Substitutions in a nanobody designed against the phosphatase PhoE

The starting design is a nanobody (VHH) modelled with all three complementarity-determining regions (CDRs) against a surface of loops and helices on the broad specificity phosphatase PhoE from Aquamicrobium. All structures and binding outcomes here come from computation, not experiment.

Target sequence: MEQKSLSQAQRLATQIPDADRVWHGPELMVLETANALGLKGEPVAALADQNFGLWAGRRLAELDPAELAAWMSDPDVAPHGGETLNDLRRRIAAFLKENLGLSGHTLAITHPAVIRAAVCEVLGAPSQAFRAVDVQPLSLTHFTSDGRRWALRMVSR

Starting nanobody: ELQLVESGGGLVQAGGSLTVSCAASGFIDDDWTMGWSRQAPGKERELVAAINSRGSTGYADTVKGRFTISRDNAKNTLYLQMNSLKPEDTAMYYCAKYDRDGNDPTTYWGQGTQVTVSG

Here is the predicted structure of the unmutated complex.
Amino acid sequence: MEQKSLSQAQRLATQIPDADRVWHGPELMVLETANALGLKGEPVAALADQNFGLWAGRRLAELDPAELAAWMSDPDVAPHGGETLNDLRRRIAAFLKENLGLSGHTLAITHPAVIRAAVCEVLGAPSQAFRAVDVQPLSLTHFTSDGRRWALRMVSR
Amino acid sequence: ELQLVESGGGLVQAGGSLTVSCAASGFIDDDWTMGWSRQAPGKERELVAAINSRGSTGYADTVKGRFTISRDNAKNTLYLQMNSLKPEDTAMYYCAKYDRDGNDPTTYWGQGTQVTVSG
């Protein structure tokens, strides 16, 4: 782990609100992020990164431009054989619905694609908005539930 | 600081030809994909053609056989040669460079160049 990355995680840790529960995606990278934040949590399969199938880890020059075009224009195709954009959105929608009634504060450590999907689901935004949501590394995104609906909370410091 | 500047748009009669260009500032490493997208009034932006650093190309079905994408690496310039133009090709044409945010491709856009095909 680079010294700069550890320092960023330590600074974020001082800003994280106390949580009644900590959940994280199942991947090693998010477990390492939780550890760097000094947090112990439970793995939750629904918080996994989007499955990019055969594209995972490949360089852009290795992708077929026609498949890239299809991916960028149709949220119901997955040229890579993994999750379509709408598959991801359905998974995250189900996760949000299952947790509408949870009380207390939950910290979920996950991936930009999951956060983008959650924002789009909460706002009712079309899939074209997915890439308009910019999620920076180690950023915080805040949602509130009243038991019936989720809301995206814009937090001011 | 990536800059993409399109040029070469204009008014052309149906059946005619036009080439649009996109000058990219700076050197792009050996892992790139670039392309052209278009947006007609009241419609969503659609990808027209793409080419990667290995020379592989892809085209939308609506332009296959009529449009050709190419790149001059020495000039850092992307071209779209458009033949047999139809009124339906009227749109703002945008140059794009794709990048990755994790495993999801993302896009940087130019300002666009207008292509108008009169019937």
């Amino acid at each position: 782990m680079e010294q700069k990355s550890l320092s960023q995680a330590q600074r974020l840790a001082t800003q994280i609100p106390d949580a009644d529960r900590v959940w994280h995606g199942p991947e090693l990278m998010v477990l390492e992020t939780a550890n760097a934040l000094g947090l112990k949590g439970e793995p939750v399969a629904a918080l996994a990164d989007q499955n990019f199938g055969l594209w995972a880890g490949r360089r852009l020059a290795e992708l077929d431009p026609a498949e890239l075009a299809a991916w960028m224009s149709d949220p119901d195709v997955a040229p890579h054989g993994g999750e379509t954009l709408n598959d991801l959105r359905r998974r995250i929608a189900a996760f949000l619905k299952e947790n509408l009634g949870l009380s207390g504060h939950t910290l979920a450590i996950t991936h930009p694609a999951v956060i983008r999907a959650a924002v789009c689901e909460v706002l009712g935004a079309p899939s074209q908005a997915f890439r308009a949501v910019d999620v920076q590394p180690l950023s915080l995104t805040h949602f509130t539930s009243d038991g019936r609906r989720w809301a995206l909370r814009m937090v001011s410091r | 600081e990536l800059q993409l500047v399109e040029s070469g748009g204009g008014l052309v009669q149906a059946g005619g030809s036009l080439t649009v260009s996109c000058a990219a500032s700076g050197f792009i490493d050996d892992d790139w994909t670039m392309g052209w997208s278009r947006q007609a009034p009241g419609k969503e932006r659609e990808l027209v053609a793409a080419i990667n650093s290995r020379g592989s190309t892809g085209y939308a079905d609506t332009v296959k056989g009529r449009f050709t994408i190419s790149r001059d690496n020495a000039k850092n310039t992307l071209y779209l040669q458009m033949n047999s133009l139809k009124p339906e090709d009227t749109a703002m044409y945008y140059c794009a460079k794709y990048d990755r945010d994790g495993n999801d491709p993302t896009t940087y856009w130019g300002q666009g160049t207008q292509v108008t095909v009169s019937g």

Numbering is sequential along each chain, not by an antibody scheme, and residues are the nanobody's unless assigned to the target. In CDR1, D30 and D31 form salt bridges with target R59, while CDR2 lies against target A61 and P65. CDR3 covers target F52, L60, L68 and W71, and its D101 and D104 pair with target R116 and R131, respectively. This design is the first reference, meaning the best design so far, from which each variant is made and against which it is judged.

The CDR3 substitutions Y98->P, R100->G and N103->D are expected to reduce affinity greatly. In the reference, these positions contact target L68, L60 and F52, respectively, and R100 and N103 hydrogen-bond to target backbone. The variant cannot be placed reliably, so its contacts are unknown.

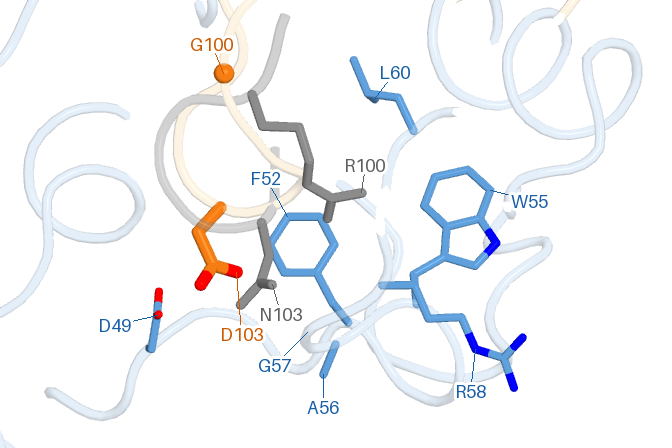
N103->D and R100->G near target F52, G57 and R58, with old side chains gray, new ones orange and target residues blue. Here and below, any dashes link polar atoms that lie close in one sampled model; the text counts only contacts that most of the models share.

With A50->T and G58->I in CDR2 and D104->S in CDR3, predicted binding is much reduced. A50 and G58 originally graze target P65, while D104 bonds to target W71 and R131. No dependable pose emerges, but crowding and loss of charge are both plausible causes.

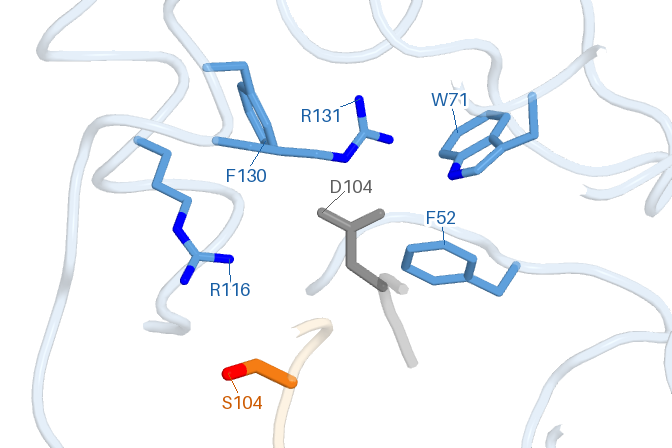
D104->S beside target F52, W71 and R131.

The calculation disfavors D30->N in CDR1 with D101->G in CDR3. The aspartates form salt bridges with target R59 and R116, which neutral replacements cannot do. That may explain the result, although the variant's placement is uncertain.

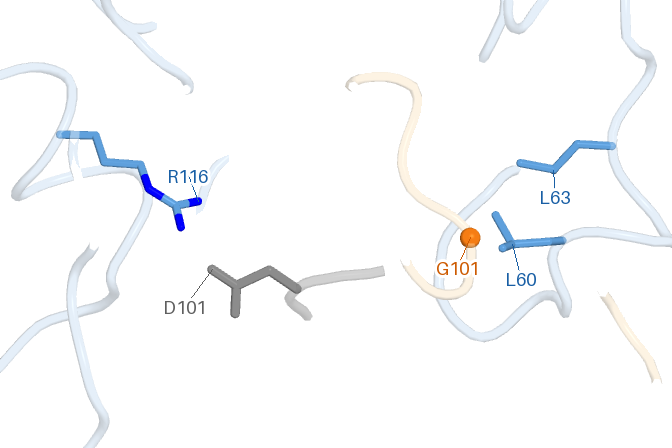
D101->G with target L60, L63 and R116.

G58->Y in CDR2 and G102->D in CDR3 together reduce predicted binding. G58 only brushes target P65 and A66, and G102 has no consistent partner. The glycines may provide clearance or flexibility, but there is no trustworthy pose to confirm this.

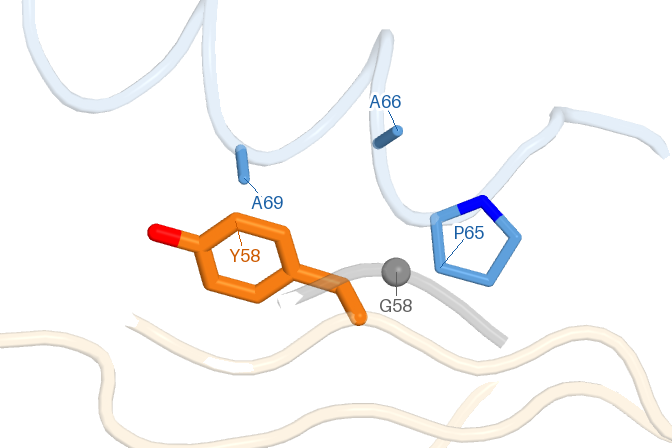
G58->Y near target P65, A66 and A69.

The CDR3 pair N103->L and D104->L is expected to reduce affinity. Both original residues rest on target F52 while hydrogen-bonding, to the target's G57 backbone and W71, respectively. The new geometry is unresolved, but leucine side chains can supply neither these bonds nor the bridge to target R131.

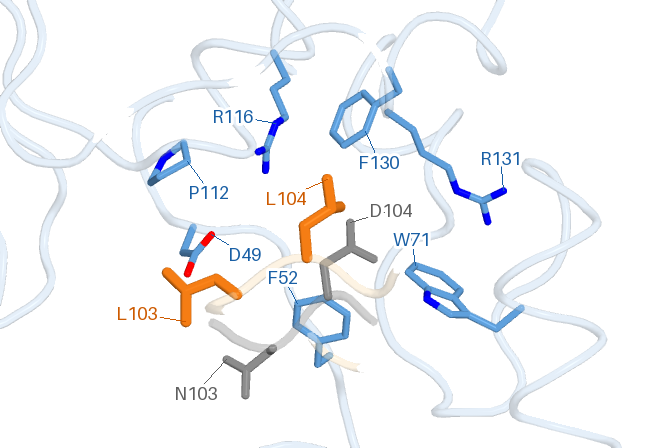
N103->L and D104->L around target F52, W71 and R131.

Combining G58->Q in CDR2 with R100->T and D104->G in CDR3 is disfavored by the calculation. This adds bulk near target P65 and removes side chains that bond to the target's R58 backbone, W71 and R131. Without a reliable pose, the effects cannot be separated.

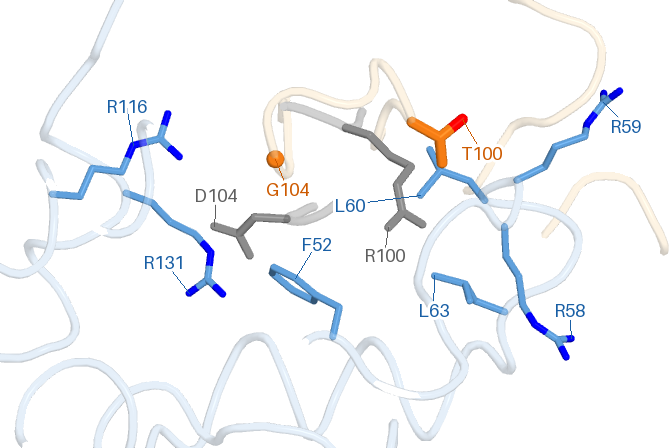
R100->T and D104->G with target F52, R58 and R131.

R54->N in CDR2, with R100->L and P105->F in CDR3, is expected to enhance affinity, and this variant becomes the reference. Where proline contacts target L68 and W71, phenylalanine also reaches target F52, W55 and M72. N54 trades a salt bridge with target E62 for a hydrogen bond to the target's A61 backbone. L100 stays on target L60 without arginine's hydrogen bond, and D101 loses its salt bridge. Fuller packing of the aromatic patch plausibly outweighs these losses, although F105 is not tested alone.

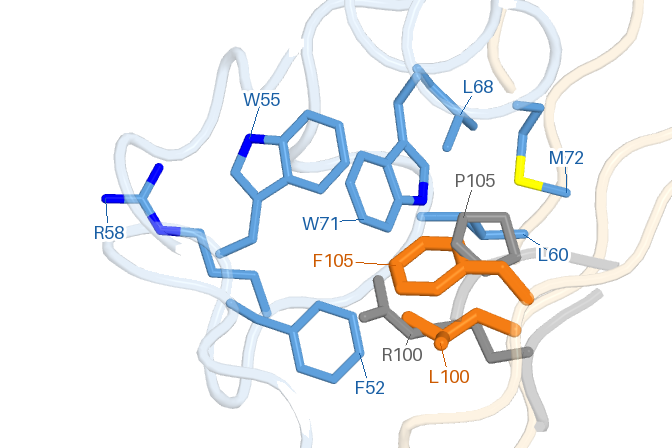
P105->F and R100->L among target F52, W55, L60, W71 and M72.

For S56->K in CDR2 plus Y98->I, L100->R and T106->S in CDR3, predicted binding is improved, and all four are carried forward. R100 hydrogen-bonds to the backbone of target W55 and R58 while still lying on target L60, so arginine may suit this partly polar site better than leucine. K56 remains against target P65, I98 keeps target L68 and M72 but loses A69, and S106 gives up a marginal contact with target M72. Framework L47 gains contacts with target M72 and S73.

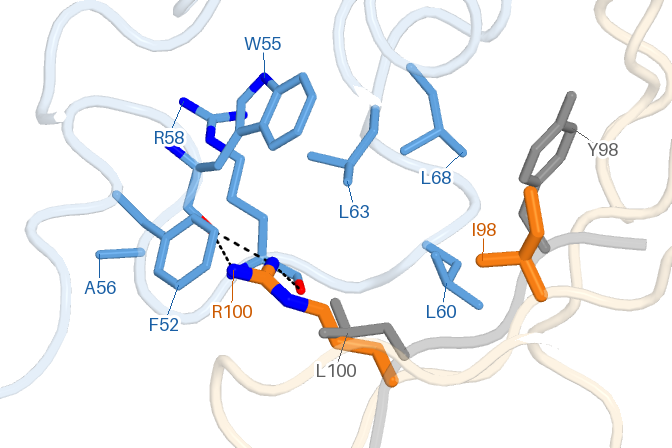
L100->R and Y98->I with target W55, R58, L60 and L68.

K56->S in CDR2 with S106->Y in CDR3 leaves predicted binding essentially unchanged, and the reference stands. Serine meets target P65 as lysine does, and Y106 merely skims target R116 and D134. Both positions appear tolerant of these exchanges.

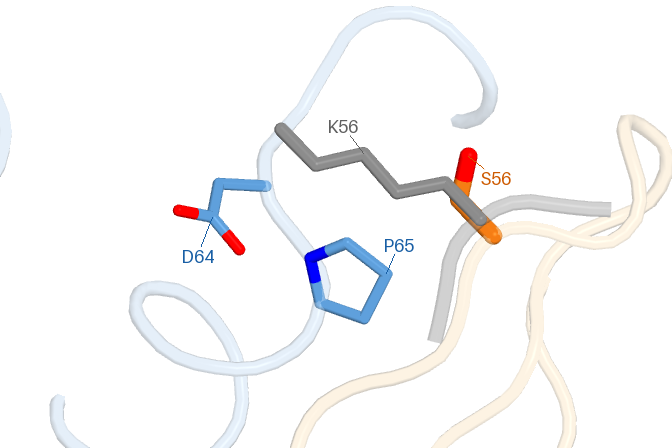
K56->S beside target D64 and P65.

The calculation disfavors T33->H in CDR1 combined with A50->V and N54->D in CDR2. H33 extends threonine's contact with target L68 to target L60, L63 and P65, and V50 settles against target P65. However, D54 loses the hydrogen bond to the target's A61 backbone, and N52 no longer packs there. The added packing apparently fails to compensate.

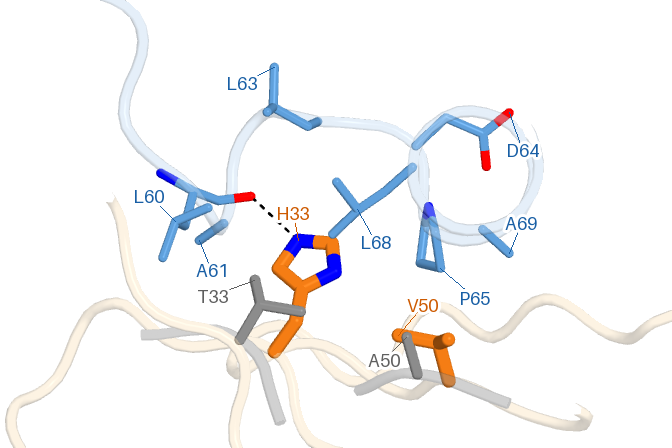
T33->H and A50->V near target L60, P65 and L68.

Predicted binding is reduced by K56->P in CDR2 with D104->Y in CDR3. Proline retains contact with target P65. D104, which in this reference bridges to target R116, gives way to a tyrosine that hydrogen-bonds to target R116 and D134. Neutral bonds may be a poor substitute for the charge pair, or proline may strain CDR2.

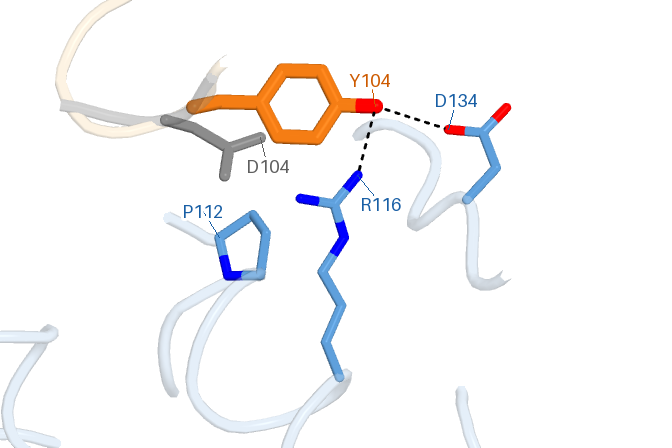
D104->Y with target R116 and D134.

Y59->W in CDR2, together with D99->K, R100->I and D104->S in CDR3, is strongly disfavored by the calculation. Positions 59 and 99 make little contact before or after. I100 keeps target L60 but forfeits the backbone hydrogen bonds, S104 loses the bridge to target R116, and N103 and F105 shed some packing. These losses suggest that the polar contacts help seat CDR3.

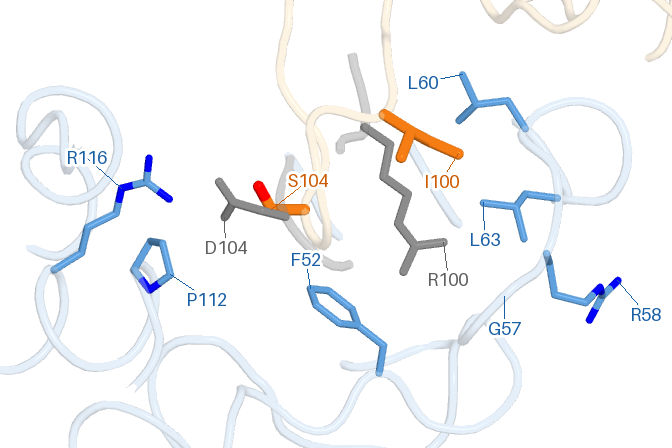
R100->I and D104->S near target R58, L60 and R116.

D31->Y in CDR1 with N103->I, D104->Y and F105->W in CDR3 is expected to reduce affinity sharply. The replaced residues supply hydrogen bonds to target backbone, the bridge to target R116 and packing around target W55 and W71. Tryptophan might overfill that patch, but the variant has no credible pose from which to judge.

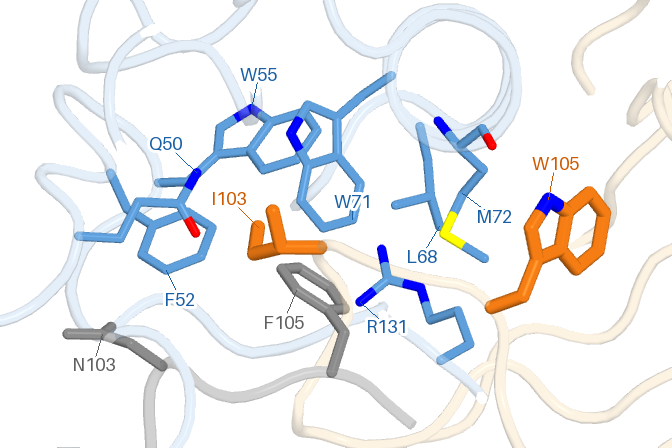
F105->W and N103->I among target F52, W55 and W71.

With D31->Q in CDR1 and T107->L in CDR3, predicted binding is reduced. Glutamine hydrogen-bonds to target R59 but abandons aspartate's bonds to the backbone of target L60 and A61. A short carboxylate suits the exposed amides at the start of a helix, and its loss may outweigh the closer contact of L107 with target M72.

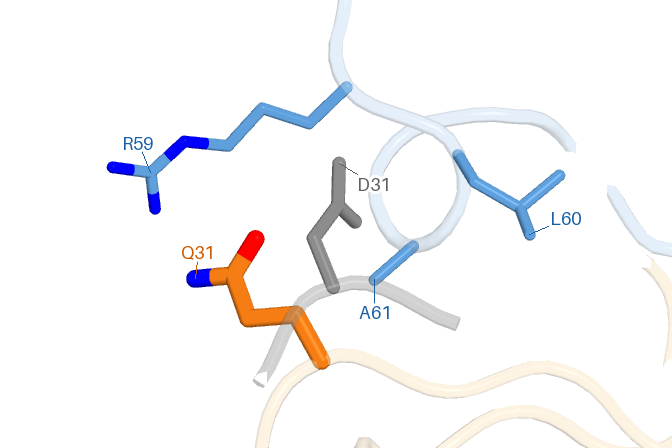
D31->Q beside target R59, L60 and A61.

The CDR2 pair N54->L and G58->L greatly reduces predicted binding. L54 exchanges a hydrogen bond to the target's A61 backbone for nonpolar contact, and L58 lies on target P65 and A66, which glycine hardly reaches. Framework E44 and L47 lose contact with target Q128 and M72, respectively, suggesting that the added bulk shifts the nanobody.

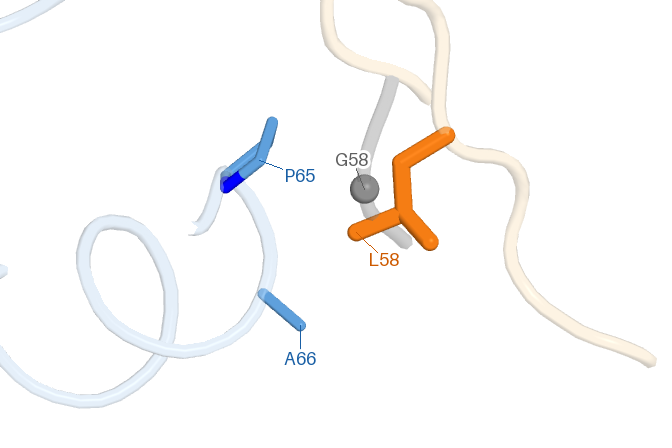
G58->L against target P65 and A66.

N52->V in CDR2 with R100->W and D104->E in CDR3 is disfavored by the calculation. W100 packs more broadly and still bonds to the target's R58 backbone, and E104 preserves the bridge to target R116. The cost may lie instead at target A61, whose backbone loses its hydrogen bonds from positions 52 and 54, or in N103 leaving target F52.

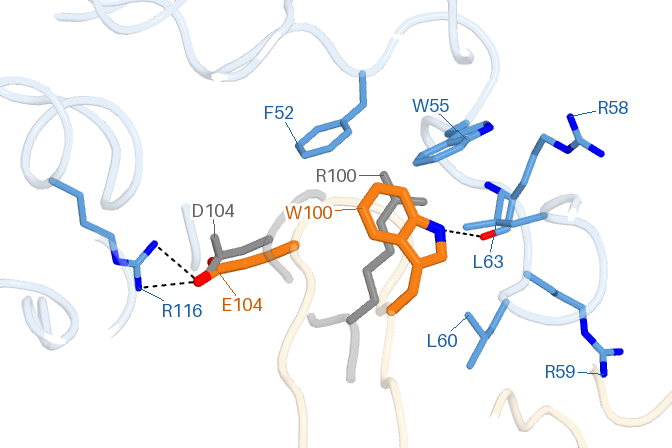
R100->W and D104->E with target F52, W55, R58 and R116.

The CDR3 substitutions I98->Y and T107->E improve predicted binding and are retained. Tyrosine spans target A69 as well as L68 and M72, and E107 rests against target M72, which threonine only grazes. T33 and A50 also gain contact with target P65, although E44 loses target Q128. Better coverage of this helix is a likely explanation, but neither substitution is isolated.

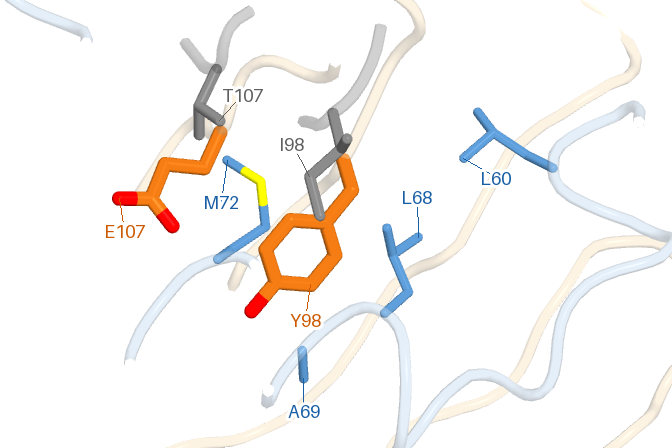
I98->Y and T107->E along target L68, A69 and M72.

This last variant is the best overall, with a confidently modelled interface and predicted binding far better than at the start. It carries R54->N, S56->K, P105->F, T106->S and T107->E, with Y98 and R100 restored.

Final nanobody: ELQLVESGGGLVQAGGSLTVSCAASGFIDDDWTMGWSRQAPGKERELVAAINSNGKTGYADTVKGRFTISRDNAKNTLYLQMNSLKPEDTAMYYCAKYDRDGNDFSEYWGQGTQVTVSG

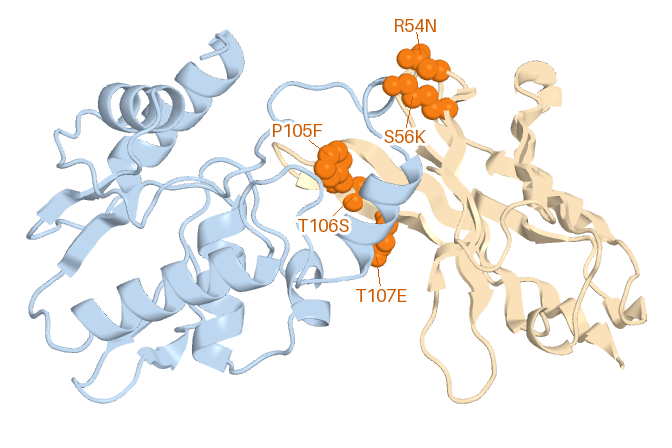
The final complex, with the target pale blue, the nanobody pale orange and side chains that differ from the start as orange spheres.

For this target, the predictions favor a hydrophobic center ringed by polar anchors. The center takes phenylalanine at 105, against target W55, L60, L63, L68, W71 and M72, with tyrosine at 98 alongside. The favored anchors are aspartate at 31 and asparagines at 52 and 54 for the backbone around target A61, arginine at 100 for the target's R58 backbone, asparagine at 103 near target D49 and F52, and aspartates at 101 and 104 for target R116 and R131. Positions 56 and 106 allow some variation. Although every substitution is tested in combination, the calculations argue against replacing glycine at 58 with a bulky residue, removing the charge at 104, or trading the hydrogen bonds around target A61 for extra packing.